Researcher: How does a nanobody hold a surface where hydrophobic side chains lie among charged and polar ones? It has to cover the former while offering the latter partners in place of water. Our site is on an ABM domain-containing protein from Bdelloidea.

Target sequence: MSRSFIRCVVDIYVKPESIEKVRAILLKIVEDSRTEDGCVEYHLFENISDKFQFTFIEIWESEDAFEDHLQSDHIRQASVDVNGDLSKTPDIKRYKYVQVTSRKKNLSKISRFCTLI

Starting nanobody: QVQLVESGGGLVQAGDSLRLSCAASGRTLSTYAMAWFRQAPGKEREFVAAILGAGGKTYYADSVRGRFTISKDNAKNTVNLRMNSLKSEDTAIYYCAAAKSPFVVRPGEEEEYGYWGQGTQVTVSS

In silico complex, binder last:
């Protein structure tokens, strides 16, 4: 059993004329993805400063679970459905958690990088 | 980890046909776009052909349209390039590539691809 959950951040860039259509498709992706094995969290966000940019922020039990998600039938169908509606290819970033450690002899800062929402 | 291995290169005569194959291992990339690029001596690497994972739509550089055919074999987890009516100008190292994600907007652009093979040499003599 893997204990290395990963966080995935996926930026979606939408053509202005396609915003309502794509938003509906992205919401359906959230619903379907939450039913997948290995999906821990799946949320859709709108960029406050750029209403044509959406972001999925997700947690998966493993990188293999995320790859299975990317090869799922509903993601395949979504890629067909948004054809011509995106202004550029989505940006996919995969992160593993950085553990916070404390040692009595070391007063050095423990560097923790968090994904801001 | 994804590995791509090209095969089928070689020396042929102008007008001949040749079939390149690219085997993917590690992870299945059935939903990802796959492409062939090539680099001739002294030139920048250029797009040859791509096939999308979803729907199987194909794209070709103008210089190869009508002569080259890209296809997938899901059973073998391979992508193939059949090259007909070869010309001396087709002499190059041919690279197999796989996209970074299932969603590709510009399949002819190198930055869309995150996994690359080592290449196979094709030499066309006149």
């Amino acid at each position: 059993m893997s204990r290395s959950f990963i966080r995935c951040v996926v930026d979606i860039y939408v053509k202005p004329e396609s915003i309502e259509k794509v938003r509906a498709i992205l919401l359906k992706i959230v619903e379907d993805s939450r039913t997948e094995d290995g999906c821990v969290e799946y949320h859709l966000f709108e960029n406050i400063s750029d209403k044509f940019q959406f972001t999925f922020i997700e947690i998966w039990e493993s990188e293999d679970a995320f790859e299975d998600h990317l090869q799922s039938d509903h993601i395949r169908q979504a890629s067909v459905d948004v054809n011509g509606d995106l202004s550029k290819t989505p940006d996919i970033k995969r992160y593993k958690y950085v553990q916070v450690t404390s040692r009595k002899k070391n007063l050095s800062k423990i560097s923790r990088f968090c994904t801001l929402i | 980890q994804v590995q791509l291995v090209e095969s089928g290169g070689g020396l042929v005569q102008a007008g001949d046909s040749l079939r390149l194959s690219c085997a993917a291992s590690g992870r299945t990339l059935s939903t990802y776009a796959m492409a062939w690029f090539r680099q001739a001596p002294g030139k920048e690497r250029e797009f040859v052909a791509a096939i999308l994972g979803a729907g199987g739509k194909t794209y070709y550089a103008d210089s190869v349209r009508g002569r080259f055919t890209i296809s997938k074999d899901n059973a073998k987890n391979t992508v193939n390039l059949r090259m007909n009516s070869l010309k001396s100008e087709d002499t190059a190292i041919y690279y197999c590539a796989a996209a970074k994600s299932p969603f590709v907007v510009r399949p002819g652009e190198e930055e869309e691809y995150g996994y690359w093979g080592q290449g196979t040499q094709v030499t066309v003599s006149s």

Modeller: Every effect described rests on a model's rating of a predicted interface, so structures and outcomes alike are computed, not measured. Numbering is sequential along each chain, with no antibody scheme. Initially, the binder's CDR1 meets target E67, L70 and Q71, and CDR2 touches target R76. CDR3 covers a largely hydrophobic patch including target L70, I75, V82 and P90, and hydrogen-bonds to target T89.

Researcher: What does replacing the binder's E with H at position 112 do?

Modeller: The mutant comes out about level in the prediction. Histidine contacts and hydrogen-bonds to target T89 as glutamate does, suggesting that a negative charge is dispensable. Binder T31 loses its bond to the target's L70 backbone. The parent, meaning the best design so far, stays unchanged.

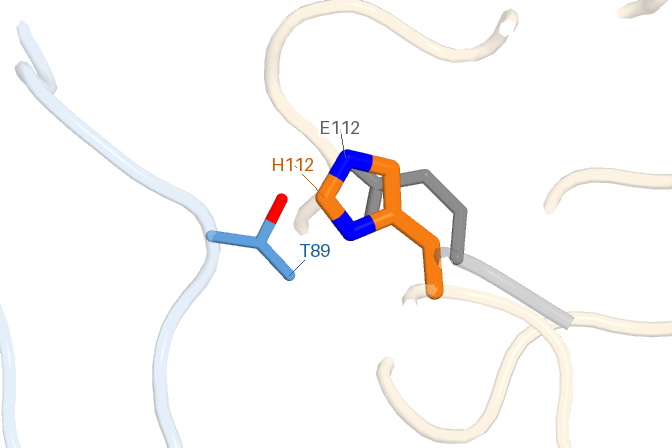
E to H at position 112 beside target T89, with the old side chain gray, the new one orange and target residues blue. Here and below, any dashes link polar atoms that lie close in one sampled model; a bond that most other predictions lack is treated as absent in the text.

Researcher: And L to I at position 29, with V to I at position 105?

Modeller: That mutant underperforms in silico. In the parent, L29 grazes target Q71, while V105 rests against target K88 and T89 and bonds to T89 through its backbone. The mutant cannot be placed reliably, and neither replacement can be singled out.

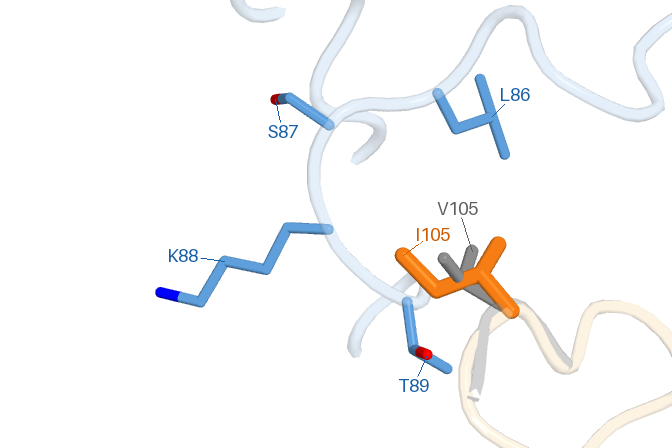
V to I at position 105, with target L86, S87, K88 and T89.

Researcher: What about P to T at position 102?

Modeller: It is predicted to weaken binding. The proline sits against target L70 and I75. The mutant's placement is uncertain, but threonine plausibly loosens CDR3 and brings a hydroxyl to a nonpolar spot.

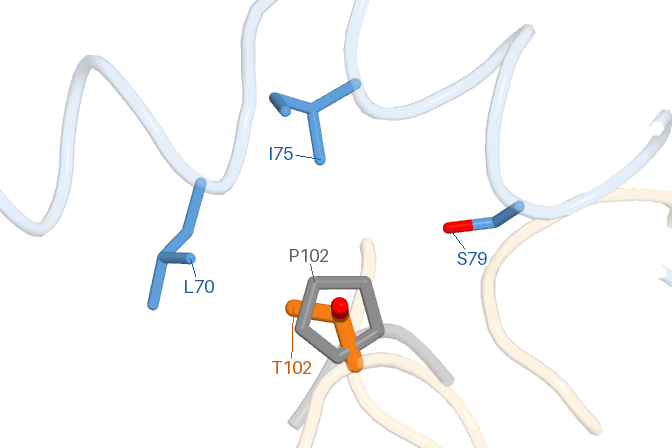
P to T at position 102, with target L70, I75 and S79.

Researcher: Take F to G at position 103 and E to R at position 112.

Modeller: Together they are expected to reduce affinity sharply. Binder F103 spans target I75, S79, V82 and P90, which glycine has no side chain to cover, while arginine reverses the charge beside target T89. Losing the ring is my suspect, but the replacements come together and no dependable pose emerges.

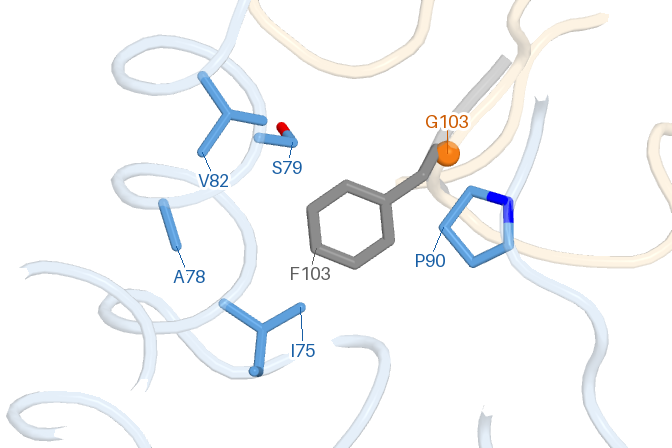
F to G at position 103, overlaid on the parent's pose, with target I75, A78, S79, V82 and P90.

Researcher: How does T to K at position 28 fare?

Modeller: Predicted binding is essentially unchanged, so threonine stays. Both residues bond to target Q71 through their backbone, which probably makes the side chain secondary.

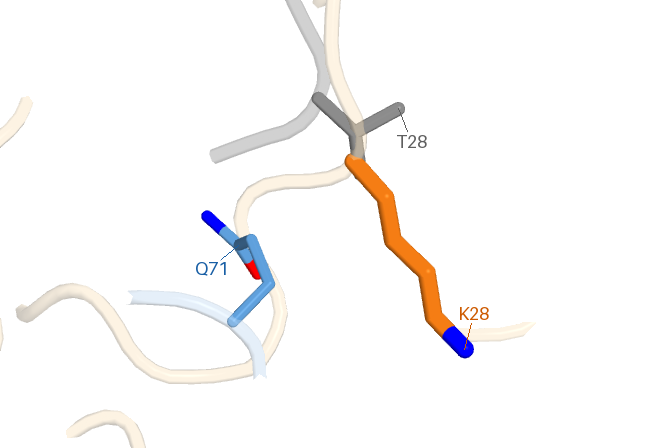
T to K at position 28, with target Q71.

Researcher: And T to S at position 31, with G to S at position 55?

Modeller: This pair comes out ahead in the prediction, and both enter the parent. Binder S31 still lies against target Q71, but hydrogen-bonds to target R76 where threonine bonds to the L70 backbone. In CDR2, S55 brushes target V80, whereas glycine has no consistent contact. Either could supply the gain.

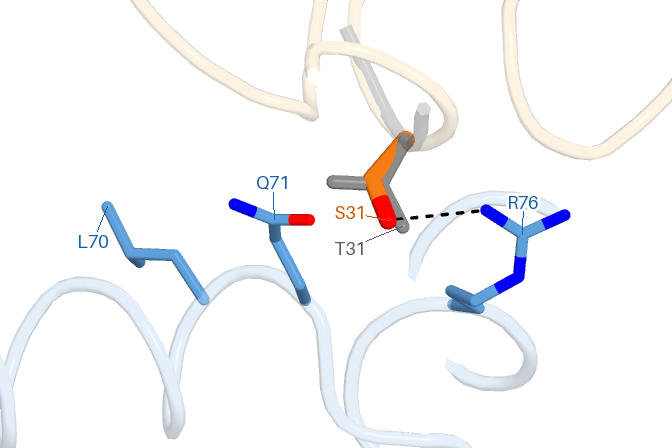
T to S at position 31, with target L70, Q71 and R76.

Researcher: What follows from S to W at position 101?

Modeller: It is expected to hurt badly. This CDR3 serine only skims target I92. Tryptophan may be too bulky there, though without a trustworthy pose that remains an inference.

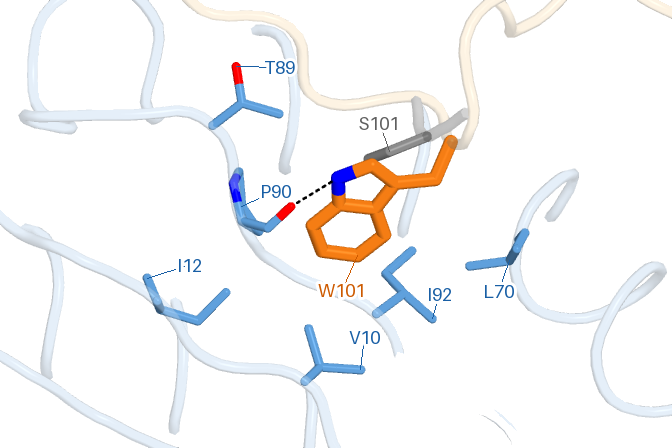
S to W at position 101, with target V10, I12, L70, T89, P90 and I92.

Researcher: What about Y to N at position 32?

Modeller: The mutant outperforms the parent in silico and takes its place. Tyrosine contacts and bonds to target E67, while asparagine bonds to target Q71. The backbones of binder S30 and S31 also gain bonds to Q71, and that of binder K100 to target R94. This appears to outweigh losing binder R27's salt bridge to E67, along with binder T28's bond and S31's packing at Q71.

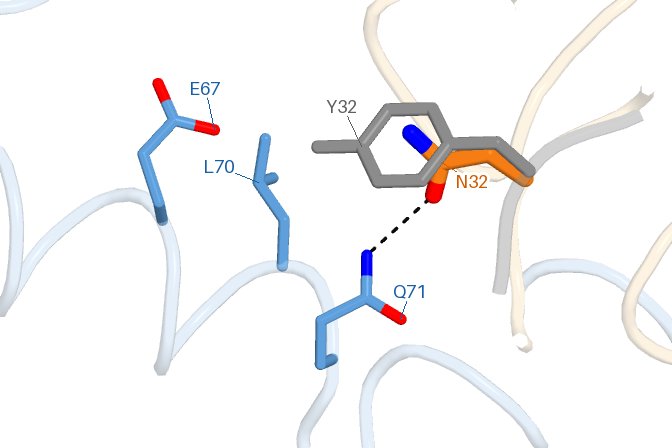
Y to N at position 32, with target E67, L70 and Q71.

Researcher: Consider S to R at position 31 and S to Y at position 101.

Modeller: They come out far behind in the prediction. The parent's S31 bonds to target Q71 and R76, and its S101 lightly touches target L70 and I92. Both replacements add bulk, and arginine may repel R76, but the modelled complex is too uncertain to tell.

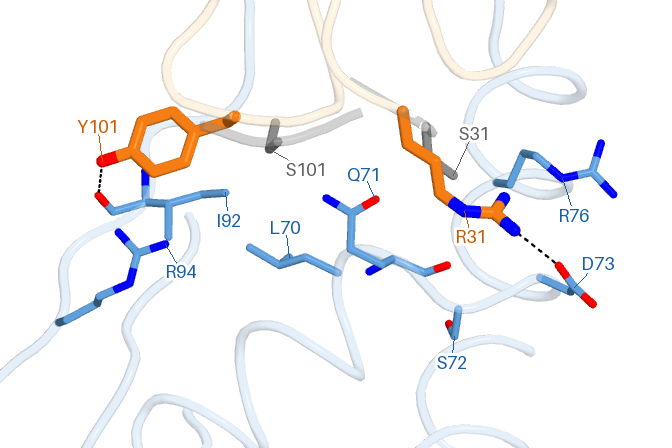
S to R at position 31 and S to Y at position 101, with target L70, Q71, R76, I92 and R94.

Researcher: And R to N at position 106?

Modeller: It is predicted to strengthen binding and is carried forward. Either residue merely grazes target T89, so direct contacts do not explain it. Binder V105 gains contact with target L86 while binder K100 loses its bond to target R94, suggesting that CDR3 settles differently.

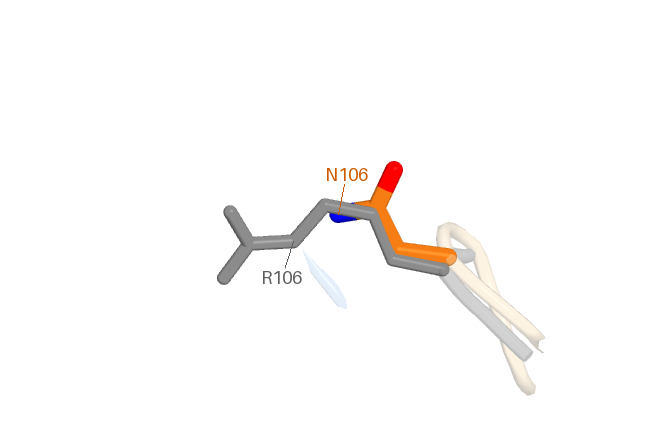
R to N at position 106, with no target residue near enough to draw.

Researcher: How about P to L at position 102, with V to K at position 105?

Modeller: A large reduction in affinity is expected. In the parent, P102 leans on target L70, and V105 on target L86, K88 and T89. The mutant has no reliable placement. Leucine may alter the loop's shape, or lysine may sit poorly beside the positive K88.

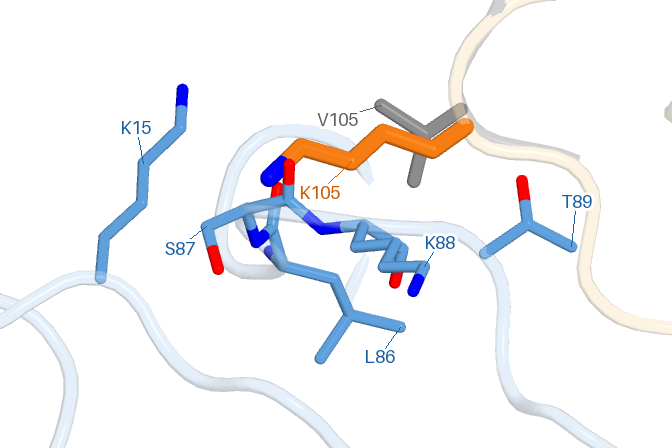
V to K at position 105, overlaid on the parent's pose, with target K15, L86, S87, K88 and T89.

Researcher: What does K to F at position 100 do?

Modeller: It underperforms heavily in silico. Lysine makes only glancing contact with target L70 and R94, as does phenylalanine, which also brushes target E67. Binder S30 loses its backbone bond to target Q71, although binder S31 gains contacts there. These shifts hardly explain so large a drop.

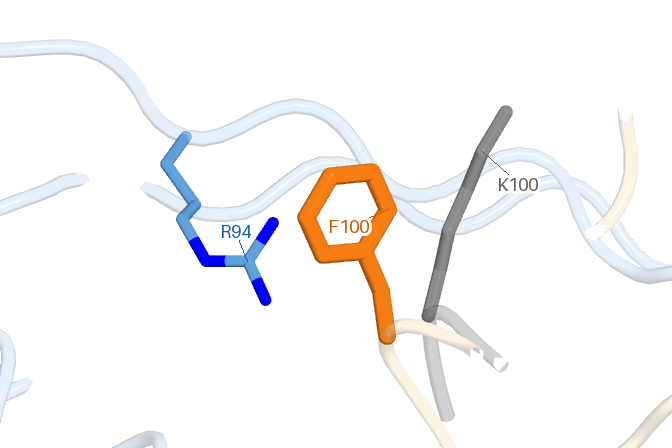
K to F at position 100, with target R94.

Researcher: And R to L at position 27?

Modeller: Binding is predicted to weaken greatly. The parent's arginine forms a salt bridge with target D64 and lies along E67, whereas leucine just reaches target Q71. Binder S30, S31 and N32 all lose bonds to Q71, so the charge pairing may hold CDR1 in position.

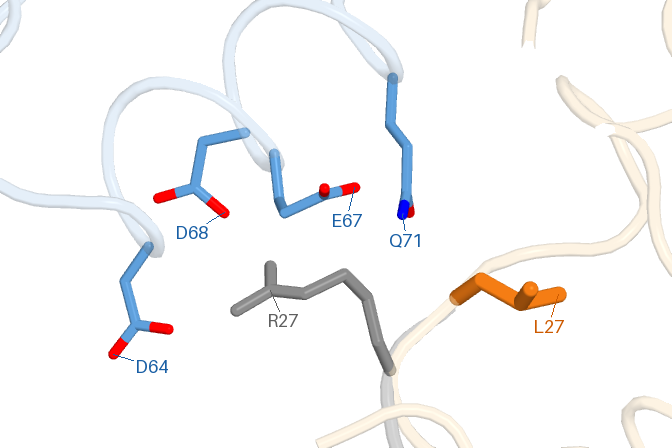
R to L at position 27, with target D64, E67, D68 and Q71.

Researcher: Take S to Y at position 101, with N to Y at position 106.

Modeller: The prediction puts this mutant far behind. Both original residues make only marginal contact. Binder Y101 now presses against target V10, L70, P90 and I92, and binder Y106 bonds to the target's S87 backbone. The added contacts leave the loss unexplained, and show that touching more need not improve a design.

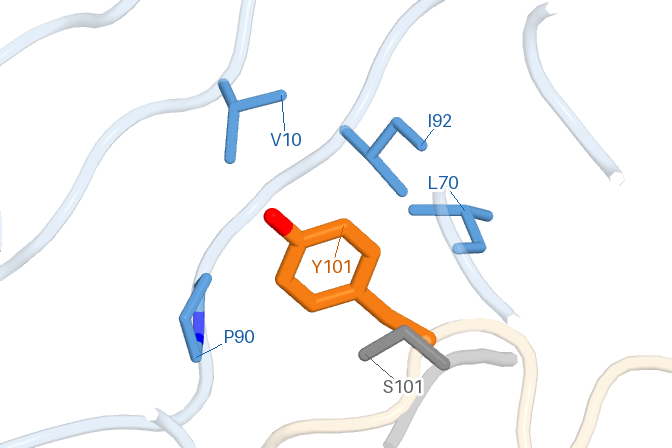
S to Y at position 101, with target V10, L70, P90 and I92.

Researcher: What about S to A at position 31, with S to Q at position 101?

Modeller: These are expected to enhance affinity, and both join the parent. Binder A31 keeps the backbone bond to target Q71 and nestles against Q71 and R76, while binder S30 takes over bonding to R76. Binder Q101 goes beyond serine's light touch on target I92, packing against T89, P90 and I92 and bonding to the P90 backbone. A flexible amide seems to suit that spot, though neither replacement appears alone.

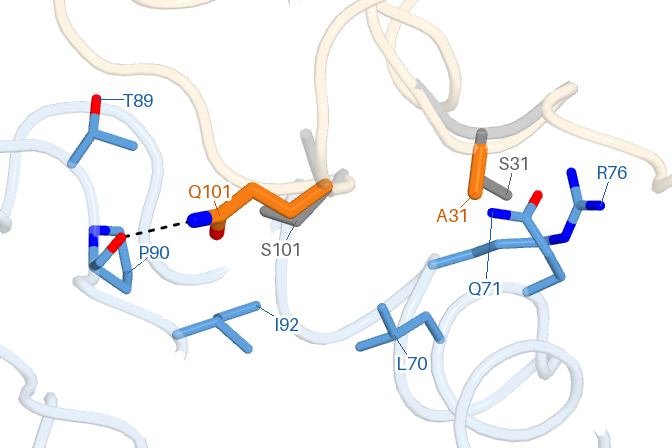
S to A at position 31 and S to Q at position 101, with target L70, Q71, R76, T89, P90 and I92.

Researcher: And A to Y at position 31?

Modeller: That is expected to hurt considerably. Tyrosine keeps alanine's contacts and adds a bond to target D73, but binder S30 loses its bond to target R76, and binder Q101 its packing against target T89. The ring may displace other parts of the interface.

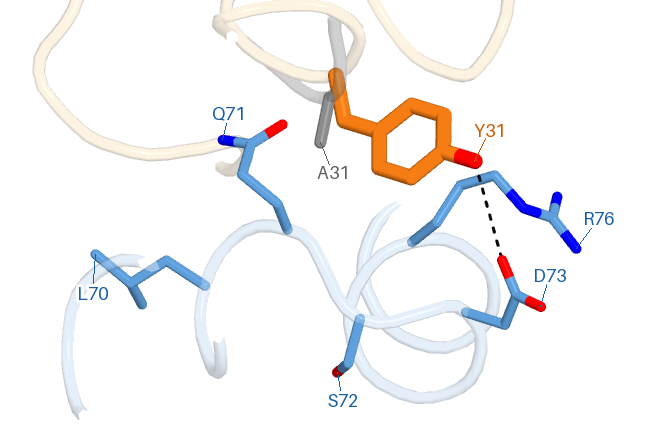
A to Y at position 31, with target L70, Q71, S72, D73 and R76.

Researcher: How does L to E at position 52 fare?

Modeller: It roughly ties in silico, so leucine stays. This CDR2 leucine skims target N83 and glutamate finds no lasting partner, which suggests a peripheral position.

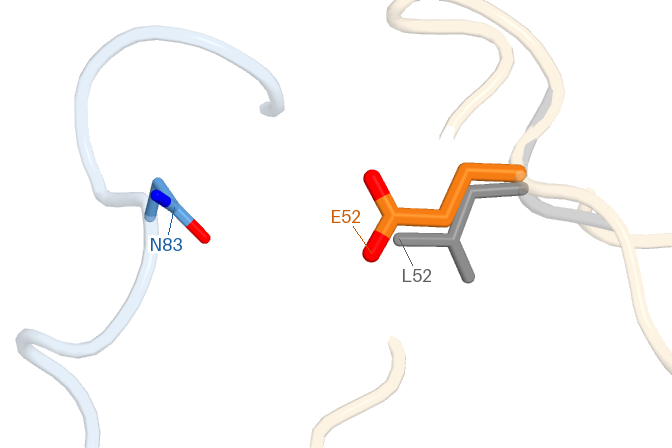
L to E at position 52, with target N83.

Researcher: And N to S at position 32?

Modeller: The mutant comes out far behind in the prediction. Serine hydrogen-bonds to target Q71 just as asparagine does, so the contacts offer no explanation. The amide's reach or geometry may matter.

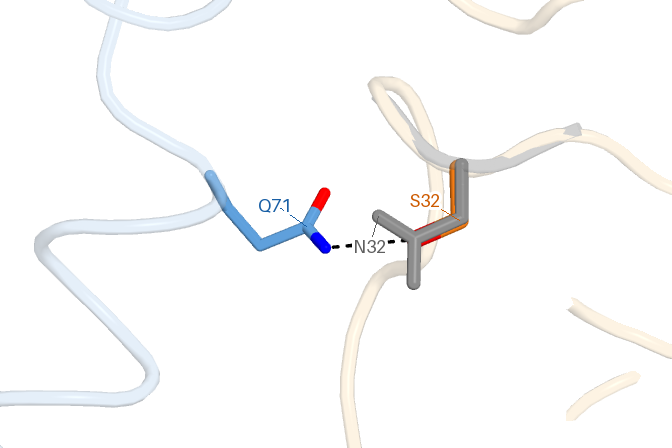
N to S at position 32, with target Q71.

Researcher: Which design is best overall?

Modeller: The one carrying A31, N32, S55, Q101 and N106. It far outperforms the starting nanobody in silico, with a confidently predicted interface.

Its sequence: QVQLVESGGGLVQAGDSLRLSCAASGRTLSANAMAWFRQAPGKEREFVAAILGASGKTYYADSVRGRFTISKDNAKNTVNLRMNSLKSEDTAIYYCAAAKQPFVVNPGEEEEYGYWGQGTQVTVSS

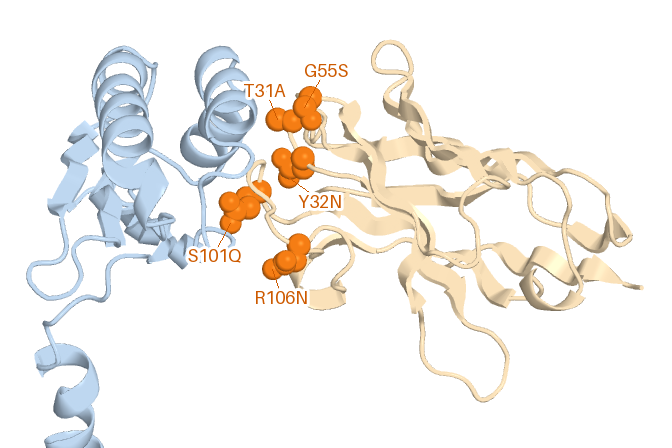
The final complex, with the target pale blue, the binder pale orange and side chains that differ from the start as orange spheres.

Researcher: What does this target want from a binder?

Modeller: In CDR3, the predictions favor nonpolar side chains: P102 against target L70 and I75, F103 across the patch from target I75 to P90, and V105 beside target L86, K88 and T89. They also favor glutamine at binder position 101 to reach the target backbone, lysine over phenylalanine at 100, and asparagine over arginine at 106. At 112, either glutamate or histidine can bond to target T89.

In CDR1, they favor arginine at 27 facing the acidic target D64 and D68, a small residue at 31, and asparagine at 32, which joins the loop's backbone in bonding to target Q71. Binder positions 28 and 52 tolerate the replacements tried.

The predictions disfavor aromatic rings at binder position 101, bulk at 31, leucine at 27, serine at 32 and threonine at 102. Replacing binder F103 or V105 also looks risky, though that evidence comes only from paired replacements.